# Mutating an antibody Fv against a tRNA splicing endonuclease

The starting design was an antibody Fv whose heavy and light chains sat against a helix and nearby loops of the tRNA splicing endonuclease from Metallosphaera yellowstonensis. Every structure and binding outcome here was computed rather than measured.

Target sequence, possibly a single domain: MIETDLSHYLINLTSVKEGHYDDIVSKIIDGRIDEITDRLTELATNEENGWNKLVVYLDLRMRGKRLANSNIPNVVSVVDRSDKPTTFVMIASETRPINLVRLIKLLDLSKSLGVNVVLAIVDKYGDVTYYSLEEINLLK

Starting design: VH: QVQLVESGGGVVQPGGSLRLSCAASGFTSEFDDMHWVRQVPGKGLEWVAIIIDSLGFTYYADSVQGRFTISRDNSKKTLFLRMNSLRAEDTAVYYCAKENPYPPYFDYWGQGTLVTVSS VL: DIQMTQSPSTLSASVGDRVTITCRASQGISNLLAWYQQKPGKAPKLLIYKISNLQSGVPSRFSGSGSGTEFTLTITSLQPEDFATYYCQQTKLPYTFGQGTKVEIK

Computed backbone of the complex, before any changes:
Amino acid sequence: MIETDLSHYLINLTSVKEGHYDDIVSKIIDGRIDEITDRLTELATNEENGWNKLVVYLDLRMRGKRLANSNIPNVVSVVDRSDKPTTFVMIASETRPINLVRLIKLLDLSKSLGVNVVLAIVDKYGDVTYYSLEEINLLK
Amino acid sequence: QVQLVESGGGVVQPGGSLRLSCAASGFTSEFDDMHWVRQVPGKGLEWVAIIIDSLGFTYYADSVQGRFTISRDNSKKTLFLRMNSLRAEDTAVYYCAKENPYPPYFDYWGQGTLVTVSS
Amino acid sequence: DIQMTQSPSTLSASVGDRVTITCRASQGISNLLAWYQQKPGKAPKLLIYKISNLQSGVPSRFSGSGSGTEFTLTITSLQPEDFATYYCQQTKLPYTFGQGTKVEIK
Repeated sequence: MIETDLSHYLINLTSVKEGHYDDIVSKIIDGRIDEITDRLTELATNEENGWNKLVVYLDLRMRGKRLANSNIPNVVSVVDRSDKPTTFVMIASETRPINLVRLIKLLDLSKSLGVNVVLAIVDKYGDVTYYSLEEINLLK
Repeated sequence: QVQLVESGGGVVQPGGSLRLSCAASGFTSEFDDMHWVRQVPGKGLEWVAIIIDSLGFTYYADSVQGRFTISRDNSKKTLFLRMNSLRAEDTAVYYCAKENPYPPYFDYWGQGTLVTVSS
Repeated sequence: DIQMTQSPSTLSASVGDRVTITCRASQGISNLLAWYQQKPGKAPKLLIYKISNLQSGVPSRFSGSGSGTEFTLTITSLQPEDFATYYCQQTKLPYTFGQGTKVEIK
């Protein structure tokens, strides 16, 4: 069995709007994958981590979360009923190393914005595990 | 050894556009958290915008949201501020500033470039 | 937005005086407070970060204190080079500065 293009993925959330993922998710739920084959190929080839982003977006939407574009690559915003960001969800793959410098930068930014940080780890089967992250100060 | 040098200031009419540049030198690795801060002559400081390149994150003061765009060219270590729909109240000296990421404060500032918006 | 209110706006003092500048935040800012000095025609210079930590090269006559919403900058023995304008800054986005305190020679 030849491995498909869907096994490859790219990161770039700045080029993807919420409506783009909403349409893809709706068609997946409805079983209309034929209508989005080119868009799935585009996610696999042009957007790093595109498959994992779609999986997490779908999982969060099915859990009833309101989502918005964070304008941060590989980060999805969970928002409250007033569309105020409450949580940044950083999306990572089980099979790839996590950029620790970027994660620390996200934690620093989240402190400035007053939002929580969650790390979403996607395994090779599309199962998502969520970790709540927080900077702690250890006193002497 | 770290140096920030702004350029591109000048006189422009209301409704006009201008692009400021900030050239950075002496940085070895952490040219990441960059800001624009402005000061009306004889008045106080006003923060304008941030870019965090490693996150692709930008954020703006309410007074400039939708009119100004912060960006950078990492290969040349240059920060930009594109200012559209300029108003008289945008007249100020514009500084680029580098934030220390741990903790947040501005440890390096440029000399400033003057933007004058008048007819 | 978090508003930062400095007092006084202007302060007249003599060399050797003890000077205190107050900065009040409209809501809690944790320890995200810095102080800057600015001389005419120059960019601001960092003095203090995280309320009370002196930046390298800043004389020990400068000190910062406070918590919650009330913060102070103190100069224990004013020197000729200390006549300048001082700004507090909070570092929750969007960042905001106090309106400044000009320290003038009496």

Numbering runs sequentially along each chain. Heavy Ile52, Leu55 and Phe57 gathered around target Leu109, while heavy Asp33 formed a salt bridge with target Lys105. Light Thr91 and Leu93 hydrogen-bonded to target Ser112. Each round was compared with the reference, the best design up to that point.

## Round 1: light Leu93→Gln

Light Leu93, in CDR-L3, packed against target Ser112 and Leu113 and shared a backbone hydrogen bond with Ser112. Think of glutamine here as a predicted downgrade to binding. No reliable pose emerged, and the mutation was dropped. A polar amide was probably a poor neighbour for target Leu113.

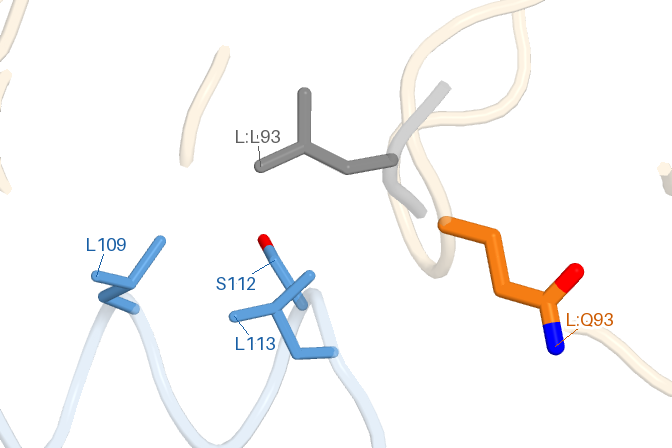
Light Leu93→Gln overlaid on the earlier pose near target Leu109, Ser112 and Leu113, with the old side chain gray, the new one orange and target residues blue. Throughout, dashed lines are the polar contacts of just the one model drawn; some don't hold up in repeat predictions, and the text doesn't count them.

## Round 2: heavy Leu55→His

Heavy Leu55, in CDR-H2, nestled among target Ile72, Arg102, Lys105, Leu106 and Leu109. Where histidine replaced it, predicted affinity slipped. The variant could not be placed with confidence and was set aside. A flat, polar ring may have fitted this largely greasy patch badly.

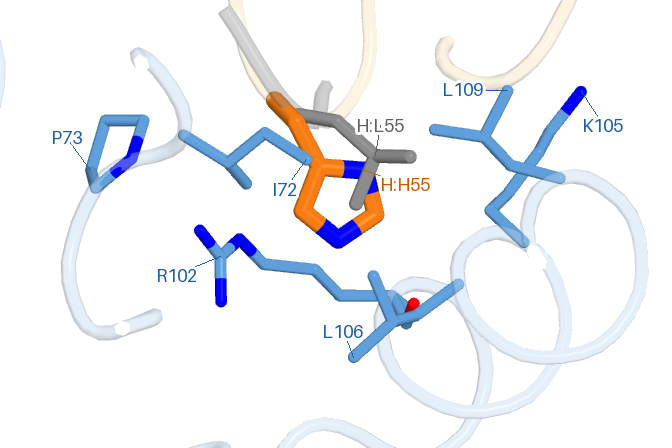
Heavy Leu55→His overlaid on the earlier pose near target Ile72, Pro73, Arg102, Lys105, Leu106 and Leu109.

## Round 3: heavy Leu55→Asn

The same leucine, lying between target Ile72 and the helix, became asparagine. Carrying this mutation, the binder was impaired in predicted binding relative to the reference. Again the pose was uncertain, and leucine stayed. Since asparagine is close to leucine in size, polarity seemed a likelier problem than bulk.

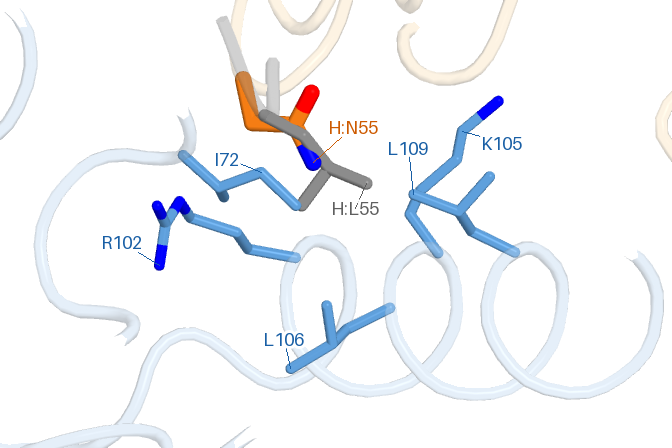
Heavy Leu55→Asn overlaid on the earlier pose near target Ile72, Arg102, Lys105, Leu106 and Leu109.

## Round 4: heavy Pro104→His

Heavy Pro104, in CDR-H3, had no consistent contact with the target. Histidine here counted as a predicted upgrade to binding and entered the reference. It packed against target Asp108 and hydrogen-bonded to both its side chain and backbone, while light Leu32 gained contact with target Lys111. The benefit plausibly came from placing a donor, which proline lacks, beside a carboxylate.

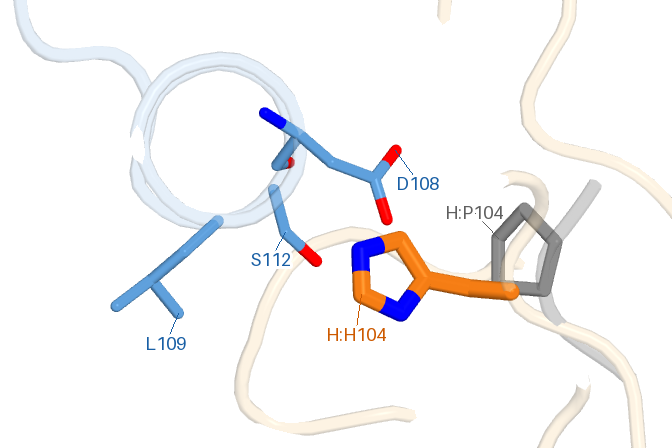
Heavy Pro104→His with target Asp108, Leu109 and Ser112.

## Round 5: heavy Asp33→Leu

Heavy Asp33, in CDR-H1, paired with target Lys105. With leucine there, modelled affinity fell, so aspartate was retained.

Leu33 packed against target Leu109 and the pose shifted. Heavy Glu30 gained a salt bridge to target Arg102, and heavy Phe31 met target Ile72 and Lys105. However, heavy Asp32 also lost a salt bridge to Lys105, and heavy Ser54 and Leu55 let go of Arg102. The new contacts apparently could not replace the acidic pair around the lysine.

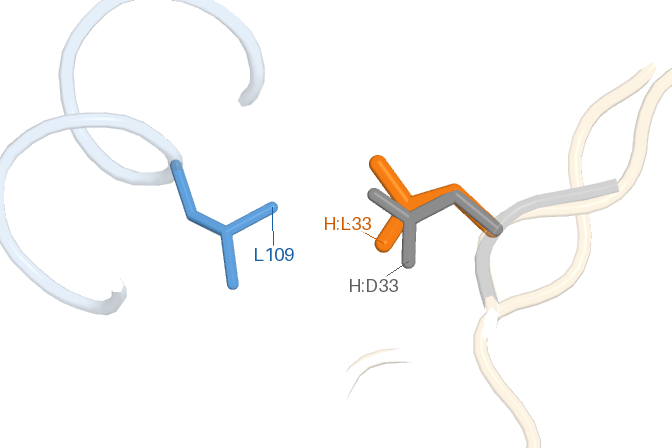
Heavy Asp33→Leu with target Leu109, the old binder overlaid on the new pose.

## Round 6: heavy Tyr102→Phe / light Tyr95→Arg

Heavy Tyr102, in CDR-H3, rested on target Ile104, and light Tyr95, in CDR-L3, grazed target Ser112. Carrying both mutations, the binder was essentially unchanged in predicted binding, and the reference stood.

Phe102 packed against target Ile104 and Asp108, while Arg95 stayed peripheral. In a shifted pose, heavy Phe31 reached target Val101 and Lys105, but the heavy Asp32 salt bridge and a light Leu93 hydrogen bond to target Ser112 disappeared. Gains and losses may have cancelled.

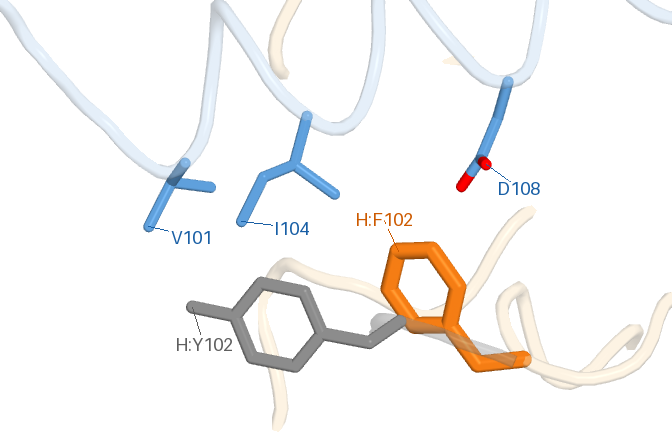
Heavy Tyr102→Phe with target Val101, Ile104 and Asp108.

## Round 7: heavy Tyr102→His / light Asn31→Asp

Heavy Tyr102 still leaned on target Ile104, while light Asn31, in CDR-L1, only brushed target Lys111. Think of this pair as an upgrade to computed binding. Both were carried forward.

His102 left Ile104 to pack against and hydrogen-bond with target Asp108, and Asp31 formed a salt bridge with Lys111. Each offered a complementary partner to a charged residue, so either or both could have been responsible.

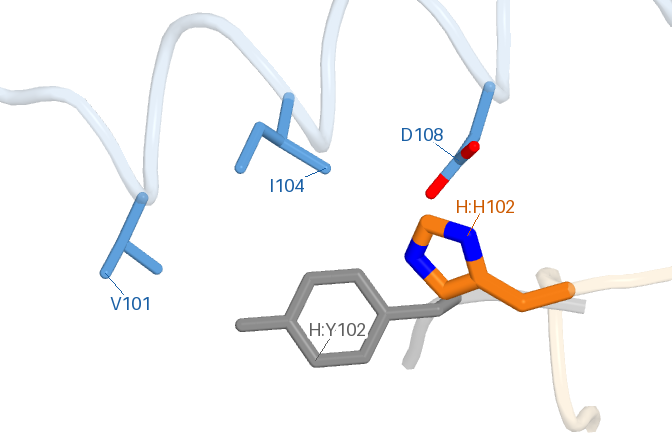
Heavy Tyr102→His with target Val101, Ile104 and Asp108.

## Round 8: heavy Gly56→Asn

Heavy Gly56, in CDR-H2, lay just within reach of target Asn71 and Pro73. Where asparagine was introduced, predicted affinity climbed, giving a new reference. The amide packed against Asn71 and hydrogen-bonded to its backbone, probably securing a target loop that glycine had no side chain to engage.

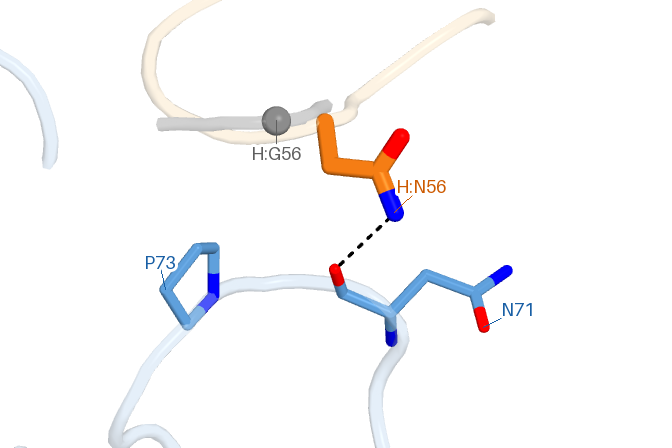
Heavy Gly56→Asn with target Asn71 and Pro73.

## Round 9: heavy Asn100→Gly / light Asp31→Asn

Heavy Asn100, in CDR-H3, made no lasting target contact, whereas light Asp31 bridged to target Lys111. With both mutated, the binder matched the reference in expected binding, and neither change was adopted.

Gly100 also stayed clear of the target, and Asn31 hydrogen-bonded to Lys111. A neutral acceptor might therefore suffice there, although the accompanying glycine left that uncertain.

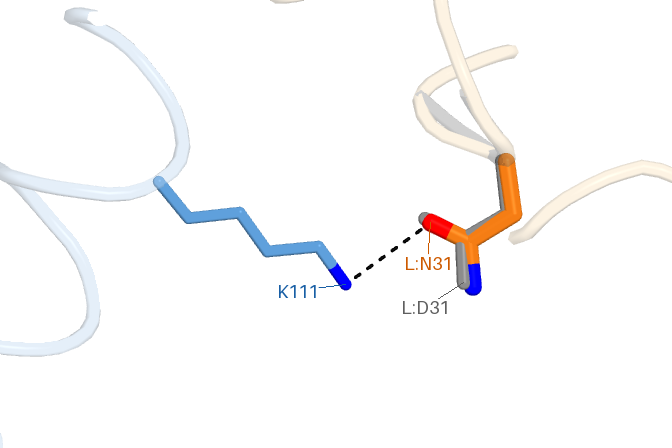
Light Asp31→Asn with target Lys111, the old binder overlaid on the new pose.

## Round 10: heavy Ser54→Thr

Heavy Ser54, in CDR-H2, now only skimmed target Pro73, Arg102 and Lys105. Threonine amounted to a neutral mutation for predicted binding and was not kept. It packed against Lys105, and heavy Leu55 regained target Leu106, but heavy Asp32 lost its salt bridge. Extra packing seemed to be traded for a charge pair.

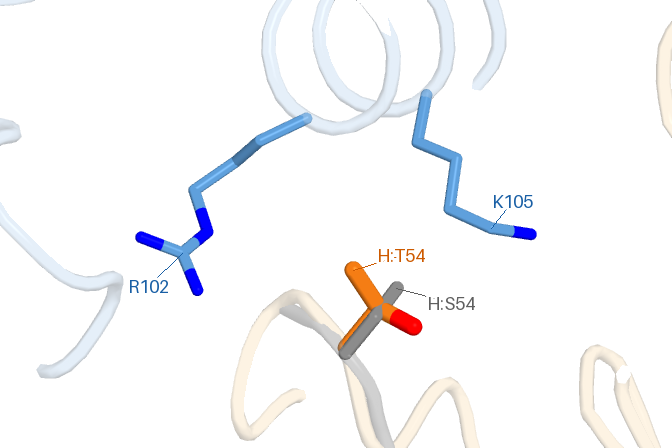
Heavy Ser54→Thr with target Arg102 and Lys105, the old binder overlaid on the new pose.

## Round 11: heavy Pro103→Ala

Heavy Pro103, in CDR-H3, did not regularly touch the target. With alanine in its place, modelled affinity was preserved, and the reference remained.

Ala103 made no stable contact either. Neighbouring heavy His104 exchanged its hydrogen bond to the backbone of target Asp108 for one to target Ser112, while light Leu93 lost one to Ser112. The loop appeared to tolerate this rearrangement.

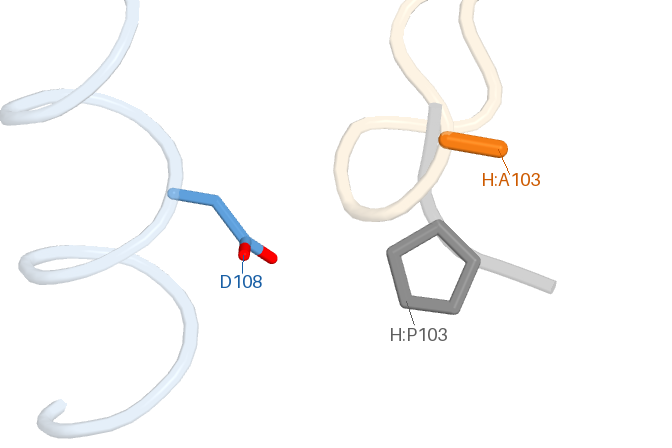
Heavy Pro103→Ala with target Asp108.

## Round 12: light Asp31→Tyr / light Leu93→Val

Light Asp31 paired with target Lys111, and light Leu93 covered target Ser112 and Leu113. Carrying these mutations, the binder was weaker than the reference in predicted binding, and both were discarded.

Tyr31 packed against target Lys111 and Glu135 and hydrogen-bonded to the latter, while light Ser30 bonded to Lys111. Val93 kept the backbone hydrogen bonds and the Leu113 contact but no longer packed against Ser112. The lost salt bridge, the shorter side chain or both may have been the cost.

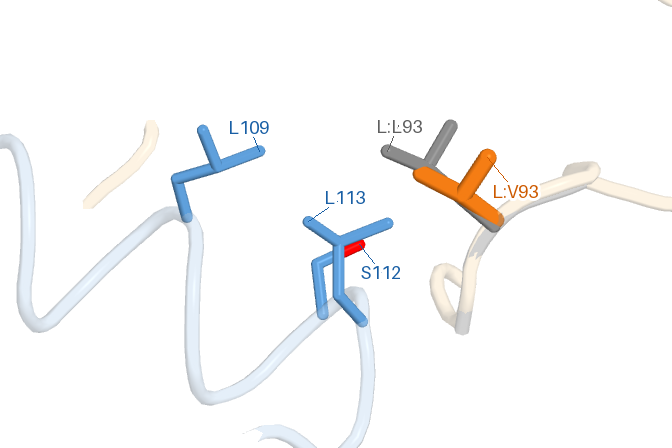
Light Leu93→Val with target Leu109, Ser112 and Leu113.

## Round 13: heavy Ile52→Pro

Heavy Ile52, in CDR-H2, packed against target Leu109. Think of proline here as a large predicted downgrade to binding. Isoleucine stayed.

Pro52 had no dependable target contact, and heavy Asn56 lost its hydrogen bond to target Asn71 while gaining contact with target Pro73. Proline probably distorted the loop as well as removing hydrophobic packing.

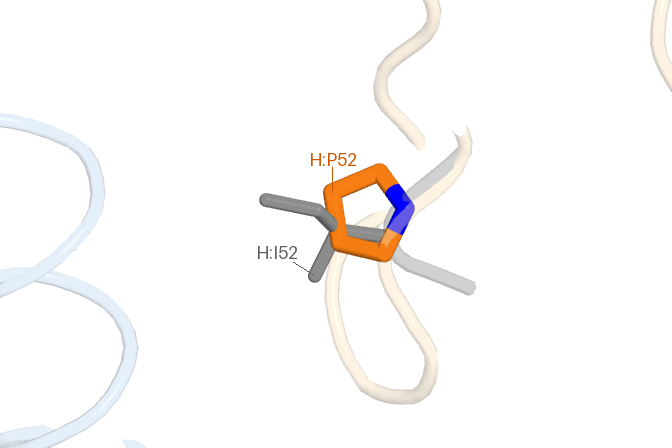
Heavy Ile52→Pro, the old binder overlaid on the new pose, with no target residue near enough to draw.

## Round 14: heavy Leu55→Pro / light Leu32→Thr

Heavy Leu55 touched target Ile72, Lys105 and Leu109, and light Leu32, in CDR-L1, lay against target Lys111. Where both were mutated, predicted affinity dropped sharply, and the pair was rejected.

Thr32 still met Lys111, but Pro55 retained only Ile72. The pose moved, and although heavy His104 bonded to target Ser112, the heavy Asp33 salt bridge and the heavy Asn56 and light Thr91 hydrogen bonds were lost. The earlier results at heavy position 55 made proline the likelier cause, but its effect was not isolated.

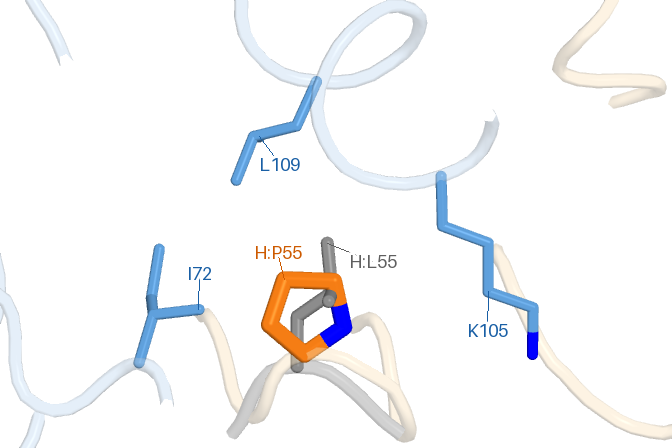
Heavy Leu55→Pro with target Ile72, Lys105 and Leu109, the old binder overlaid on the new pose.

## The final design

The best design came from round 8 and carried heavy Gly56→Asn / Tyr102→His / Pro104→His and light Asn31→Asp. Its predicted binding was far better than the starting design's, with moderate confidence in the interface. Light Lys50 hydrogen-bonded to target Asn137 in this model, and heavy His102 was no longer among the main contacts.

Final sequence: VH: QVQLVESGGGVVQPGGSLRLSCAASGFTSEFDDMHWVRQVPGKGLEWVAIIIDSLNFTYYADSVQGRFTISRDNSKKTLFLRMNSLRAEDTAVYYCAKENPHPHYFDYWGQGTLVTVSS VL: DIQMTQSPSTLSASVGDRVTITCRASQGISDLLAWYQQKPGKAPKLLIYKISNLQSGVPSRFSGSGSGTEFTLTITSLQPEDFATYYCQQTKLPYTFGQGTKVEIK

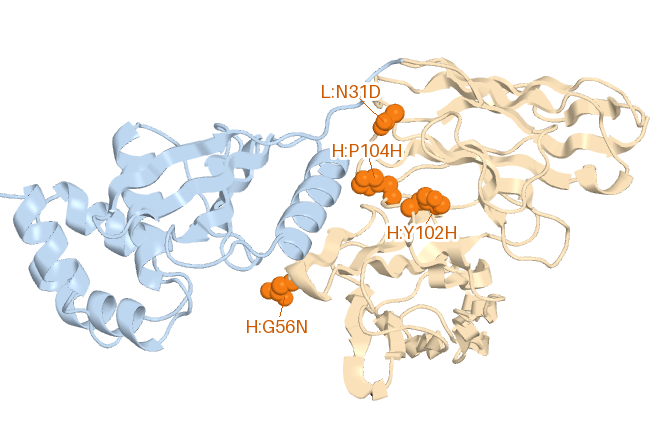
The final complex, with the target pale blue, the binder pale orange and mutated side chains as orange spheres.

## What this target wants

The predictions favored a hydrophobic centre, with heavy Ile52, Leu55 and Phe57 and light Leu93 covering target Ile72, Leu109 and Leu113. Around it they favored complementary polar groups: heavy Asp32 and Asp33 for target Lys105, a donor such as heavy His104 for target Asp108, and heavy Asn56 for the backbone of target Asn71. Target Lys111 appeared to accept aspartate or possibly asparagine at light position 31, while target Ser112 was held by the backbone of light Thr91 and Leu93.

They disfavored polar replacements for heavy Leu55 or light Leu93, loss of the charge at heavy Asp33, and proline at heavy position 52 and probably 55. Added contacts tended to bring no predicted gain when existing salt bridges were given up.